Designing an antibody Fv against a bacterial CBS domain-containing protein

Target sequence: MLVENVMTPKEKLIVISPMSTVREALKLMKEHKVRSVIVDKNTEDGAYGLLTFKNILQSIVAEDGDIDLLNVYDIATTPAFSVSAKLDVKYAAKMMVQNSIKRLLVIDNNELYGILTMTDIIGILMDSVE

Starting Fv: VH: QVQLQQSDAELVKPGASVKISCKASGYRSTRYFIHWVKQKPEQGLEWIGYIIPANGIKKYNEKFKGKATLTADKSSSTAYMQLNSLTSEDSAVYFCKMSPYGYWGQGTTLTVSS VL: DIVMTQSQKFMSTSLGNRVSVTCKASQNILFFLAWFQQKPGQSPKTLIYSADIRFSGVPDRFTGSGSGTDFTLTINNVQSEDLAEYFCQQYLGMSLTFGGGTKLEIK

Predicted complex (target, then binder):
């Protein structure tokens, strides 16, 4: 089972500019009912990032950050952890467990193909139990 | 209180270069984007590019590659735009603009005249 | 490039009236739209960002609305100090583009 067979494809992903405010990121997450957004590259050779509820909780709530004075670039994880679309899903799961992460971007040749979540992989395992 | 202070107006000859500054003050974050914008009355507002002063990462509008060079000095919170090989088409008011805060500098008038 | 179109170059109104300045994007830009006010001889001043959020210090008679491709800046109870040019700007991606502007005159 390859990552590309399990992942959420790029067409369903929400991408935000790194220069957007945290308020704008929250508005986007609320509107699309998502818990993470992909942070676009700031240069052609740059890396994609990931902004999650954890980033926001840490920077805004725990550290008393201002959602109008911080941008996505300030608080997002850049580069985001990533895997190839052609990787076997079990190795992606191992990477998630070893690094205590729930989400991996799917990137080949510096191009975004999708996102793989721990929930996506667990769903496959649950289906196999029957 | 966030302020963007630009350098004074410039009168220069064709073929010369000029370097315009934009100093940021009164903000809490050190990671912001400084955009540069050109304004001619008949042509409206035109985006030149941005720079992140904290690390020097930059992006240019393709139309301004080779014309504009963006740099920054993070220790002084100052961004710079150098314009090269000046012609009368470069005569304009140039603004710096901060993201995410939506603040604008006061503008720097550049006049390129023989 | 995302093209921003302000179809009305000039608008004329009277004190106390309500005016609406429109802006159209060539593609869906979600809510990543800002409005600026520029008075003669001055730098632009941010009025609205995120399509409908007033910037600090902006009077509540300025409101923004719309999403996707069609956006409106509404000025209620127009005052003499509202004589200015109004621009929209998209910031969906890393490149900015601006509308051509709408000049508001007060009779």
């Amino acid at each position: 089972m390859l990552v590309e067979n399990v992942m959420t494809p790029k067409e369903k992903l929400i991408v935000i500019s790194p220069m957007s405010t945290v308020r704008e990121a929250l508005k986007l997450m609320k509107e699309h009912k998502v818990r993470s957004v992909i942070v676009d590259k700031n240069t052609e050779d740059g890396a994609y990032g990931l902004l999650t509820f954890k980033n926001i909780l840490q920077s805004i709530v725990a550290e008393d950050g201002d959602i109008d004075l911080l941008n996505v670039y300030d608080i997002a994880t850049t580069p985001a952890f990533s895997v190839s679309a052609k990787l076997d899903v079990k190795y992606a799961a191992k990477m998630m467990v070893q690094n205590s992460i729930k989400r991996l971007l799917v990137i080949d040749n510096n191009e975004l193909y999708g996102i793989l979540t721990m929930t996506d992989i667990i769903g496959i395992l649950m289906d196999s139990v029957e | 209180q966030v302020q963007l202070q630009q350098s004074d107006a410039e009168l220069v000859k064709p073929g010369a270069s000029v370097k315009i500054s934009c100093k940021a003050s009164g903000y809490r974050s050190t990671r912001y984007f400084i955009h540069w914008v050109k304004q001619k009355p008949e042509q409206g507002l035109e985006w030149i590019g941005y720079i992140i002063p904290a690390n020097g990462i930059k992006k240019y509008n393709e139309k301004f590659k080779g014309k504009a060079t963006l740099t920054a000095d993070k220790s002084s919170s100052t961004a710079y735009m150098q314009l090269n090989s000046l012609t009368s088409e470069d005569s304009a008011v140039y603004f710096c603009k901060m993201s995410p805060y939506g603040y604008w500098g006061q503008g720097t008038t550049l006049t390129v005249s023989s | 490039d995302i093209v921003m179109t302000q179809s009305q170059k000039f608008m004329s109104t009277s004190l106390g009236n309500r005016v609406s300045v429109t802006c159209k994007a060539s593609q869906n830009i979600l809510f990543f739209l800002a409005w600026f006010q520029q008075k003669p001889g001055q730098s632009p001043k941010t009025l609205i960002y995120s399509a409908d959020i007033r910037f600090s210090g902006v009077p509540d008679r300025f409101t923004g609305s719309g999403s996707g491709t069609d956006f409106t800046l509404t000025i209620n109870n127009v005052q003499s100090e509202d004589l200015a040019e109004y621009f929209c700007q998209q910031y969906l991606g890393m490149s900015l583009t601006f509308g051509g502007g709408t000049k508001l005159e007060i009779k």

On the target, the site combines a nonpolar patch (Pro18, Met19, Tyr73), a helix bearing Glu24, Lys27 and Leu28, and loops around Asn42 and Leu69. Numbering is sequential along each chain. Every structure and every effect on binding here comes from calculation, not experiment. Each design is built from, and compared with, the best so far, called the parent.

Problem: What does light-chain S50D do?

Solution: The predicted effect is strongly negative. Light-chain Ser50 hydrogen-bonds to target Glu24 and Lys27, whereas the variant cannot be placed reliably. Aspartate probably repels the nearby glutamate.

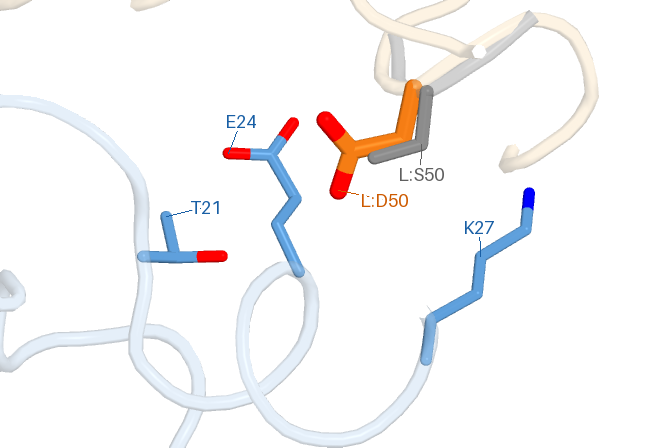
Light-chain S50D is overlaid on the parent's pose near target Thr21, Glu24 and Lys27, with the old side chain gray, the new orange and the target blue. Here and below, any dashes link polar atoms that lie close in one sampled model; the description keeps to bonds found in a majority of the models.

Problem: How do heavy-chain I52L and light-chain F32I fare together?

Solution: The modelled interface deteriorates sharply, leaving no dependable arrangement. In the parent, the isoleucine rests against target Tyr73 and the phenylalanine against target Ile16 and Glu24. Both replacements remain hydrophobic, which suggests that shape matters.

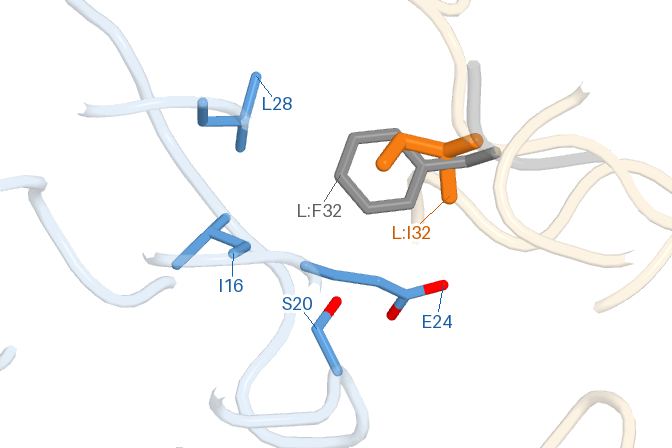
Light-chain F32I is shown with target Ile16, Glu24 and Leu28.

Problem: What follows from heavy-chain Y32R with light-chain F31Y and D52N?

Solution: The calculation strongly disfavors them and finds no convincing complex. Light-chain Phe31 originally lies along the target helix, while heavy-chain Tyr32 only grazes target Asn71. Neutralizing light-chain Asp52 rules out its salt bridge to target Lys27, one possible cause.

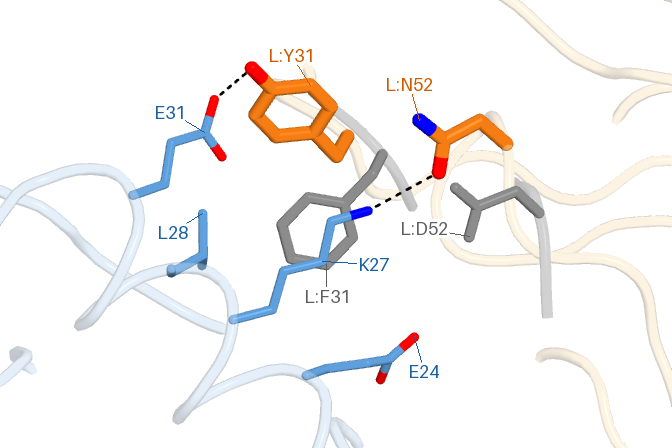
Light-chain F31Y and D52N appear beside target Glu24, Lys27, Leu28 and Glu31.

Problem: What about heavy-chain R31K and N55D?

Solution: The modelled interface improves, and this design becomes the parent. Lysine stays against target Tyr73, leaves Asp74 and gains a backbone hydrogen bond to Asn71. Aspartate, an acceptor like asparagine, keeps the hydrogen bond to target Tyr73. Neither replacement can be credited alone.

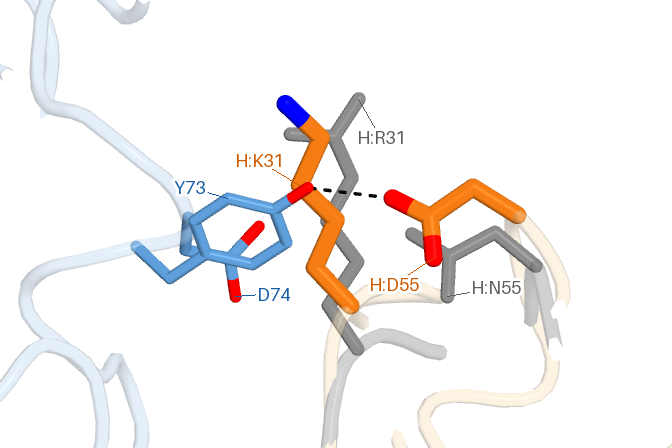
Heavy-chain R31K and N55D are drawn with target Tyr73 and Asp74.

Problem: How does heavy-chain K31R fare with light-chain Y49D and S50G?

Solution: It is inferior by the score. Arginine retains the backbone bond to target Asn71, but the light-chain replacements give up hydrogen bonds to target Asp68 and Glu24, the likelier cost. Heavy-chain Ile57 also leaves target Asn42.

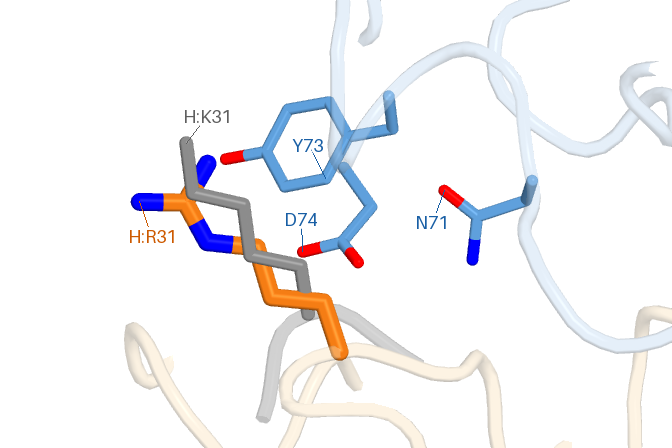
Heavy-chain K31R is shown with target Asn71, Tyr73 and Asp74.

Problem: What do heavy-chain S29F and S99Y do?

Solution: Their predicted effect is very negative, and the Fv's placement becomes uncertain. Neither serine holds a lasting contact in this parent, so lost contacts offer no explanation. Added bulk may cause crowding.

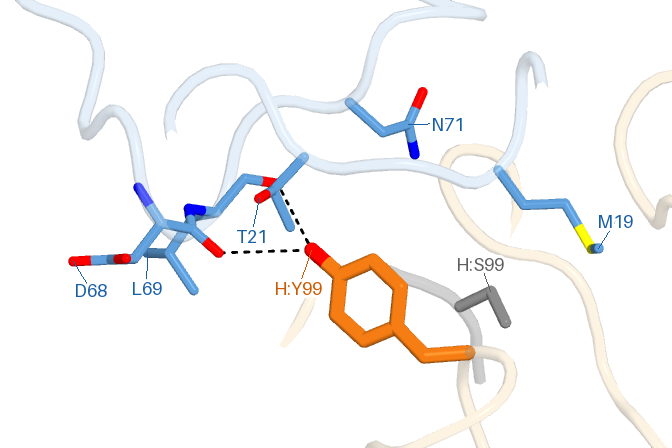
Heavy-chain S99Y appears among target Met19, Leu69 and Asn71.

Problem: What happens with heavy-chain F33L alone?

Solution: The modelled interface deteriorates greatly. This CDR-H1 phenylalanine spans target Pro18, Met19 and Tyr73. Leucine reaches only the methionine, which also loses contact with heavy-chain His35. The broad ring seems necessary to cover the patch.

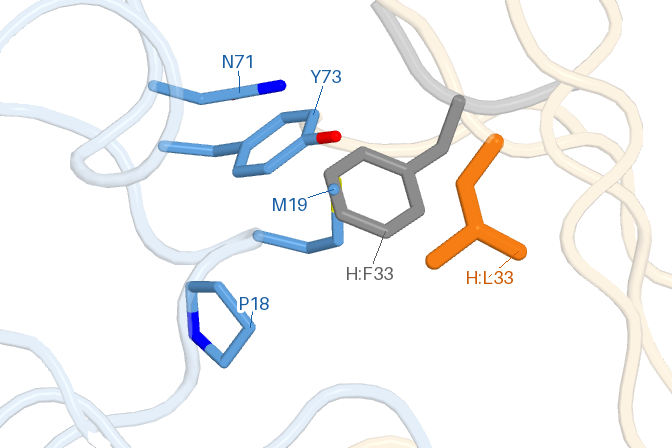
Heavy-chain F33L is drawn with target Pro18, Met19 and Tyr73.

Problem: How do heavy-chain Y32A and I57M compare with the parent?

Solution: The predicted effect is neutral, so the parent stays. Alanine brushes target Asn71 as tyrosine does, suggesting that the ring adds little. Methionine shifts the packing from target Asn42 to Thr43.

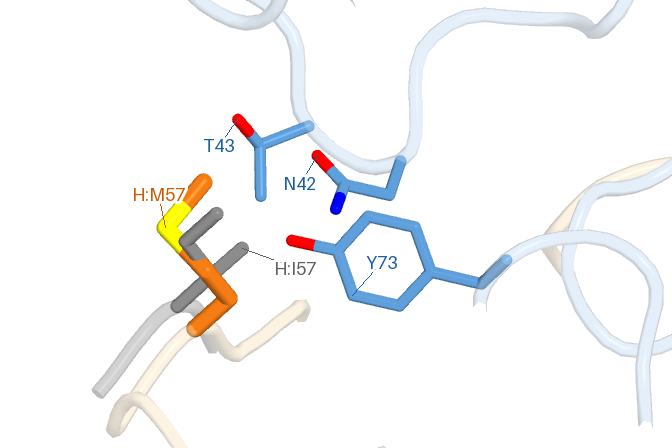
Heavy-chain I57M is shown near target Asn42 and Thr43.

Problem: What comes of heavy-chain P100V with light-chain F31L?

Solution: This design is far inferior by the score. Valine sits more fully against target Met19, but leucine keeps only target Lys27, dropping Glu24, Leu28 and Glu31. Despite new packing elsewhere, heavy-chain hydrogen bonds to target Asn71 and Asn42 disappear, perhaps because the Fv shifts.

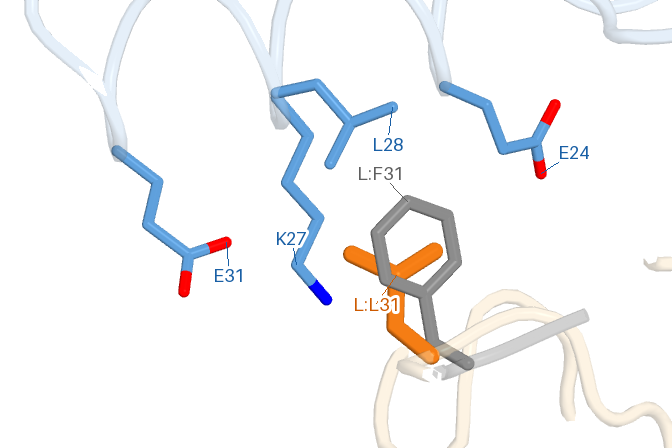
Light-chain F31L appears with target Glu24, Lys27, Leu28 and Glu31.

Problem: What does light-chain M94T do?

Solution: The calculation favors it, and it is carried forward. In CDR-L3, methionine touches target Ser17, Pro18, Met19 and Asn42, while threonine keeps only Pro18. Heavy-chain Phe33 gains contact with target Asn71. A shorter, less flexible side chain may let the surfaces settle together.

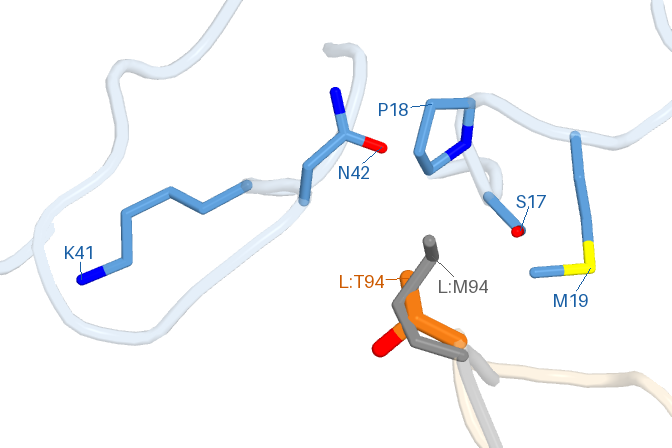
Light-chain M94T is drawn with target Ser17, Pro18, Met19 and Asn42.

Problem: How does light-chain L30Y fare?

Solution: It is about level by the score and is not kept. Leucine skims target Leu28, whereas tyrosine lies against Ile14, Leu28 and His32. A backbone bond to target Ser17 also forms, but lost heavy-chain contacts with target Thr21, Glu24 and Asn71 may offset these gains.

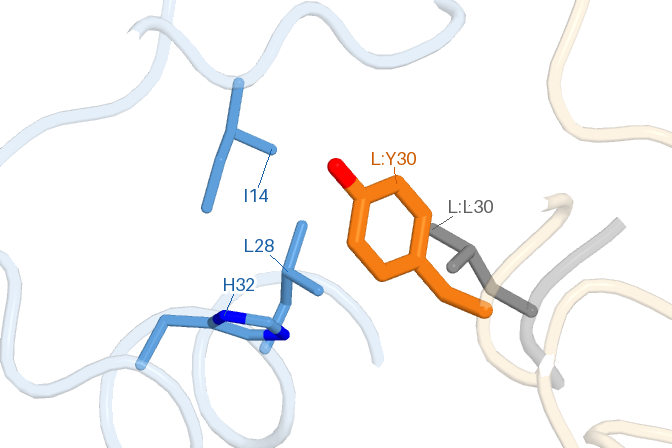
Light-chain L30Y is shown with target Ile14, Leu28 and His32.

Problem: What about heavy-chain F33L and I57F with light-chain F31W?

Solution: The calculation heavily disfavors them, yielding no trustworthy complex. The original residues contact the target's nonpolar patch, Asn42 and helix, respectively. Heavy-chain F33L, already costly alone, could account for the result.

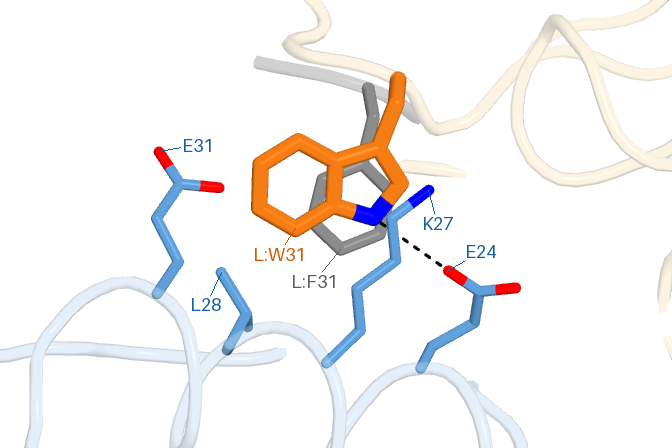
Light-chain F31W appears beside target Glu24, Lys27, Leu28 and Glu31.

Problem: What follows from heavy-chain F33G and P100L with light-chain G93D?

Solution: The predicted effect is severely negative, with no reliable placement. Glycine removes the ring covering the nonpolar patch, a likely cause. The proline's contact with target Met19 and light-chain Gly93's backbone bond to target Ser17 may also suffer.

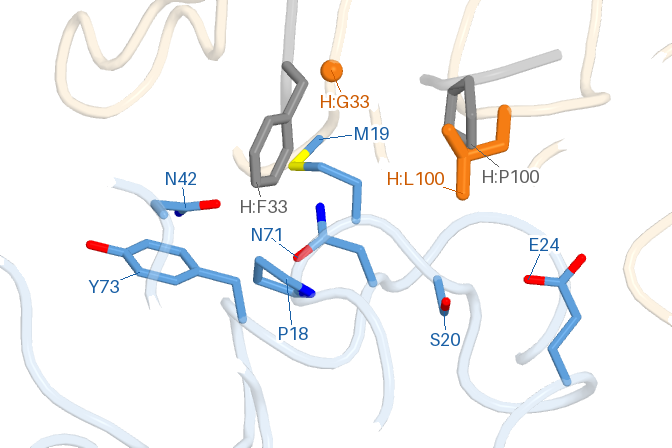
Heavy-chain F33G and P100L are drawn with target Pro18, Met19 and Tyr73.

Problem: What follows from heavy-chain S29Y and S99N with light-chain L92F?

Solution: The predicted effect is positive, and all three enter the parent. Tyrosine trades serine's hydrogen bond to target Asp74 for one to the Asp66 backbone, and lies against Asp66, Leu69 and Leu70. The asparagine and phenylalanine make only glancing contact, so the tyrosine's reach plausibly matters most, though it is not tested alone. Heavy-chain Tyr27 also gains target Leu69, while light-chain Asp52 loses its salt bridge.

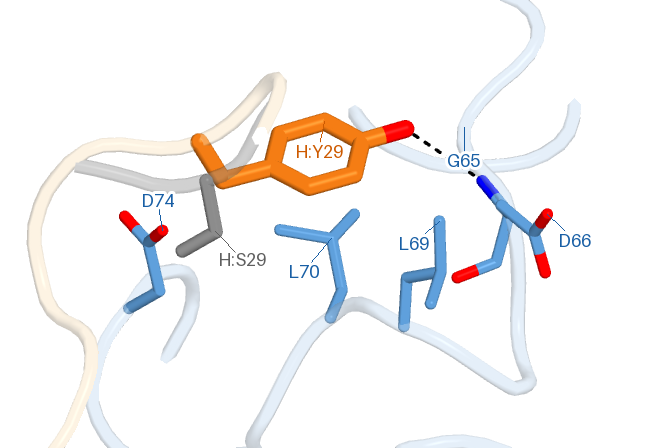
Heavy-chain S29Y is shown with target Asp66, Leu69, Leu70 and Asp74.

Problem: How does heavy-chain Y101L fare with light-chain L30Y?

Solution: The calculation finds little difference, and the parent stays. The heavy-chain replacement exchanges target Thr21 for Leu69, and the light-chain tyrosine meets target Leu28 and His32. Packing gained and lost elsewhere appears to balance out.

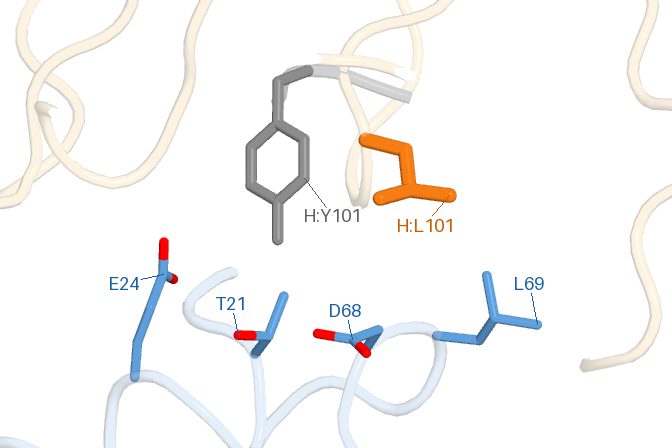
Heavy-chain Y101L appears near target Thr21 and Leu69.

Problem: What do heavy-chain K31Q and Y32S do with light-chain F31Y?

Solution: The modelled interface deteriorates sharply. The new tyrosine hydrogen-bonds to the target helix backbone, the salt bridge returns, and serine still grazes target Asn71. However, glutamine loses the bond to target Asn71 and the packing against Tyr73, and heavy-chain Tyr29 loses its bond to target Asp66. These losses may outweigh the gains.

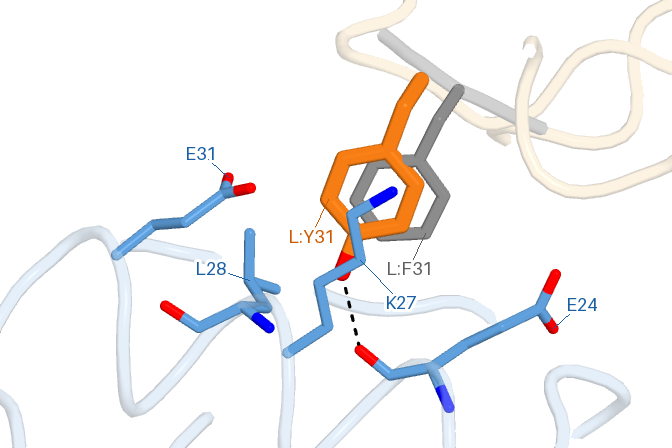
Light-chain F31Y is drawn with target Glu24, Lys27, Leu28 and Glu31.

The best design overall carries heavy-chain S29Y, R31K, N55D and S99N with light-chain L92F and M94T. It is far superior to the start by the score, and its interface is predicted with confidence.

Final Fv: VH: QVQLQQSDAELVKPGASVKISCKASGYRYTKYFIHWVKQKPEQGLEWIGYIIPADGIKKYNEKFKGKATLTADKSSSTAYMQLNSLTSEDSAVYFCKMNPYGYWGQGTTLTVSS VL: DIVMTQSQKFMSTSLGNRVSVTCKASQNILFFLAWFQQKPGQSPKTLIYSADIRFSGVPDRFTGSGSGTDFTLTINNVQSEDLAEYFCQQYFGTSLTFGGGTKLEIK

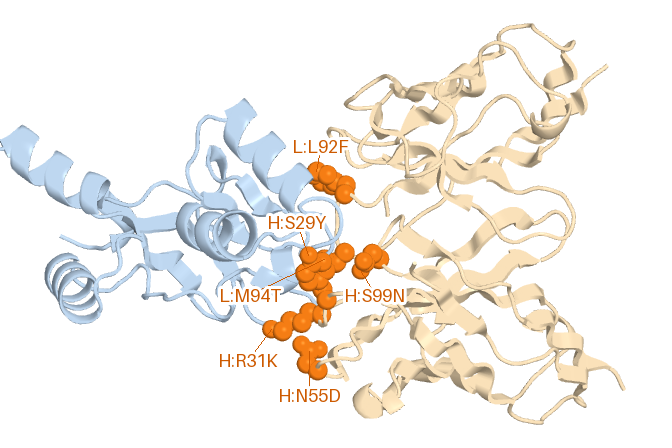
The final complex shows the target in pale blue, the Fv in pale orange and the replaced side chains as orange spheres.

The predictions favor aromatic cover of the target's nonpolar patch, most clearly by heavy-chain Phe33, supported by heavy-chain His35, Tyr50, Ile52 and Pro100. Nearby, they favor a combination of heavy-chain Tyr29 reaching the target's Asp66 to Leu70 loop, heavy-chain Lys31 bonding through its backbone to target Asn71, and heavy-chain Asp55 accepting a hydrogen bond from target Tyr73.

On the light chain, the favored design keeps Phe31 and Phe32 against the target helix, hydroxyls at Ser50 and Tyr91 for target Glu24, Tyr49 for target Asp68, and a compact Thr94 beside target Pro18. The calculation argues most directly against an acid at light-chain position 50 and against shrinking heavy-chain Phe33. Replacing either of those light-chain phenylalanines also looks risky, though that evidence comes only from combined replacements. Extra contact alone is no guarantee of stronger predicted binding.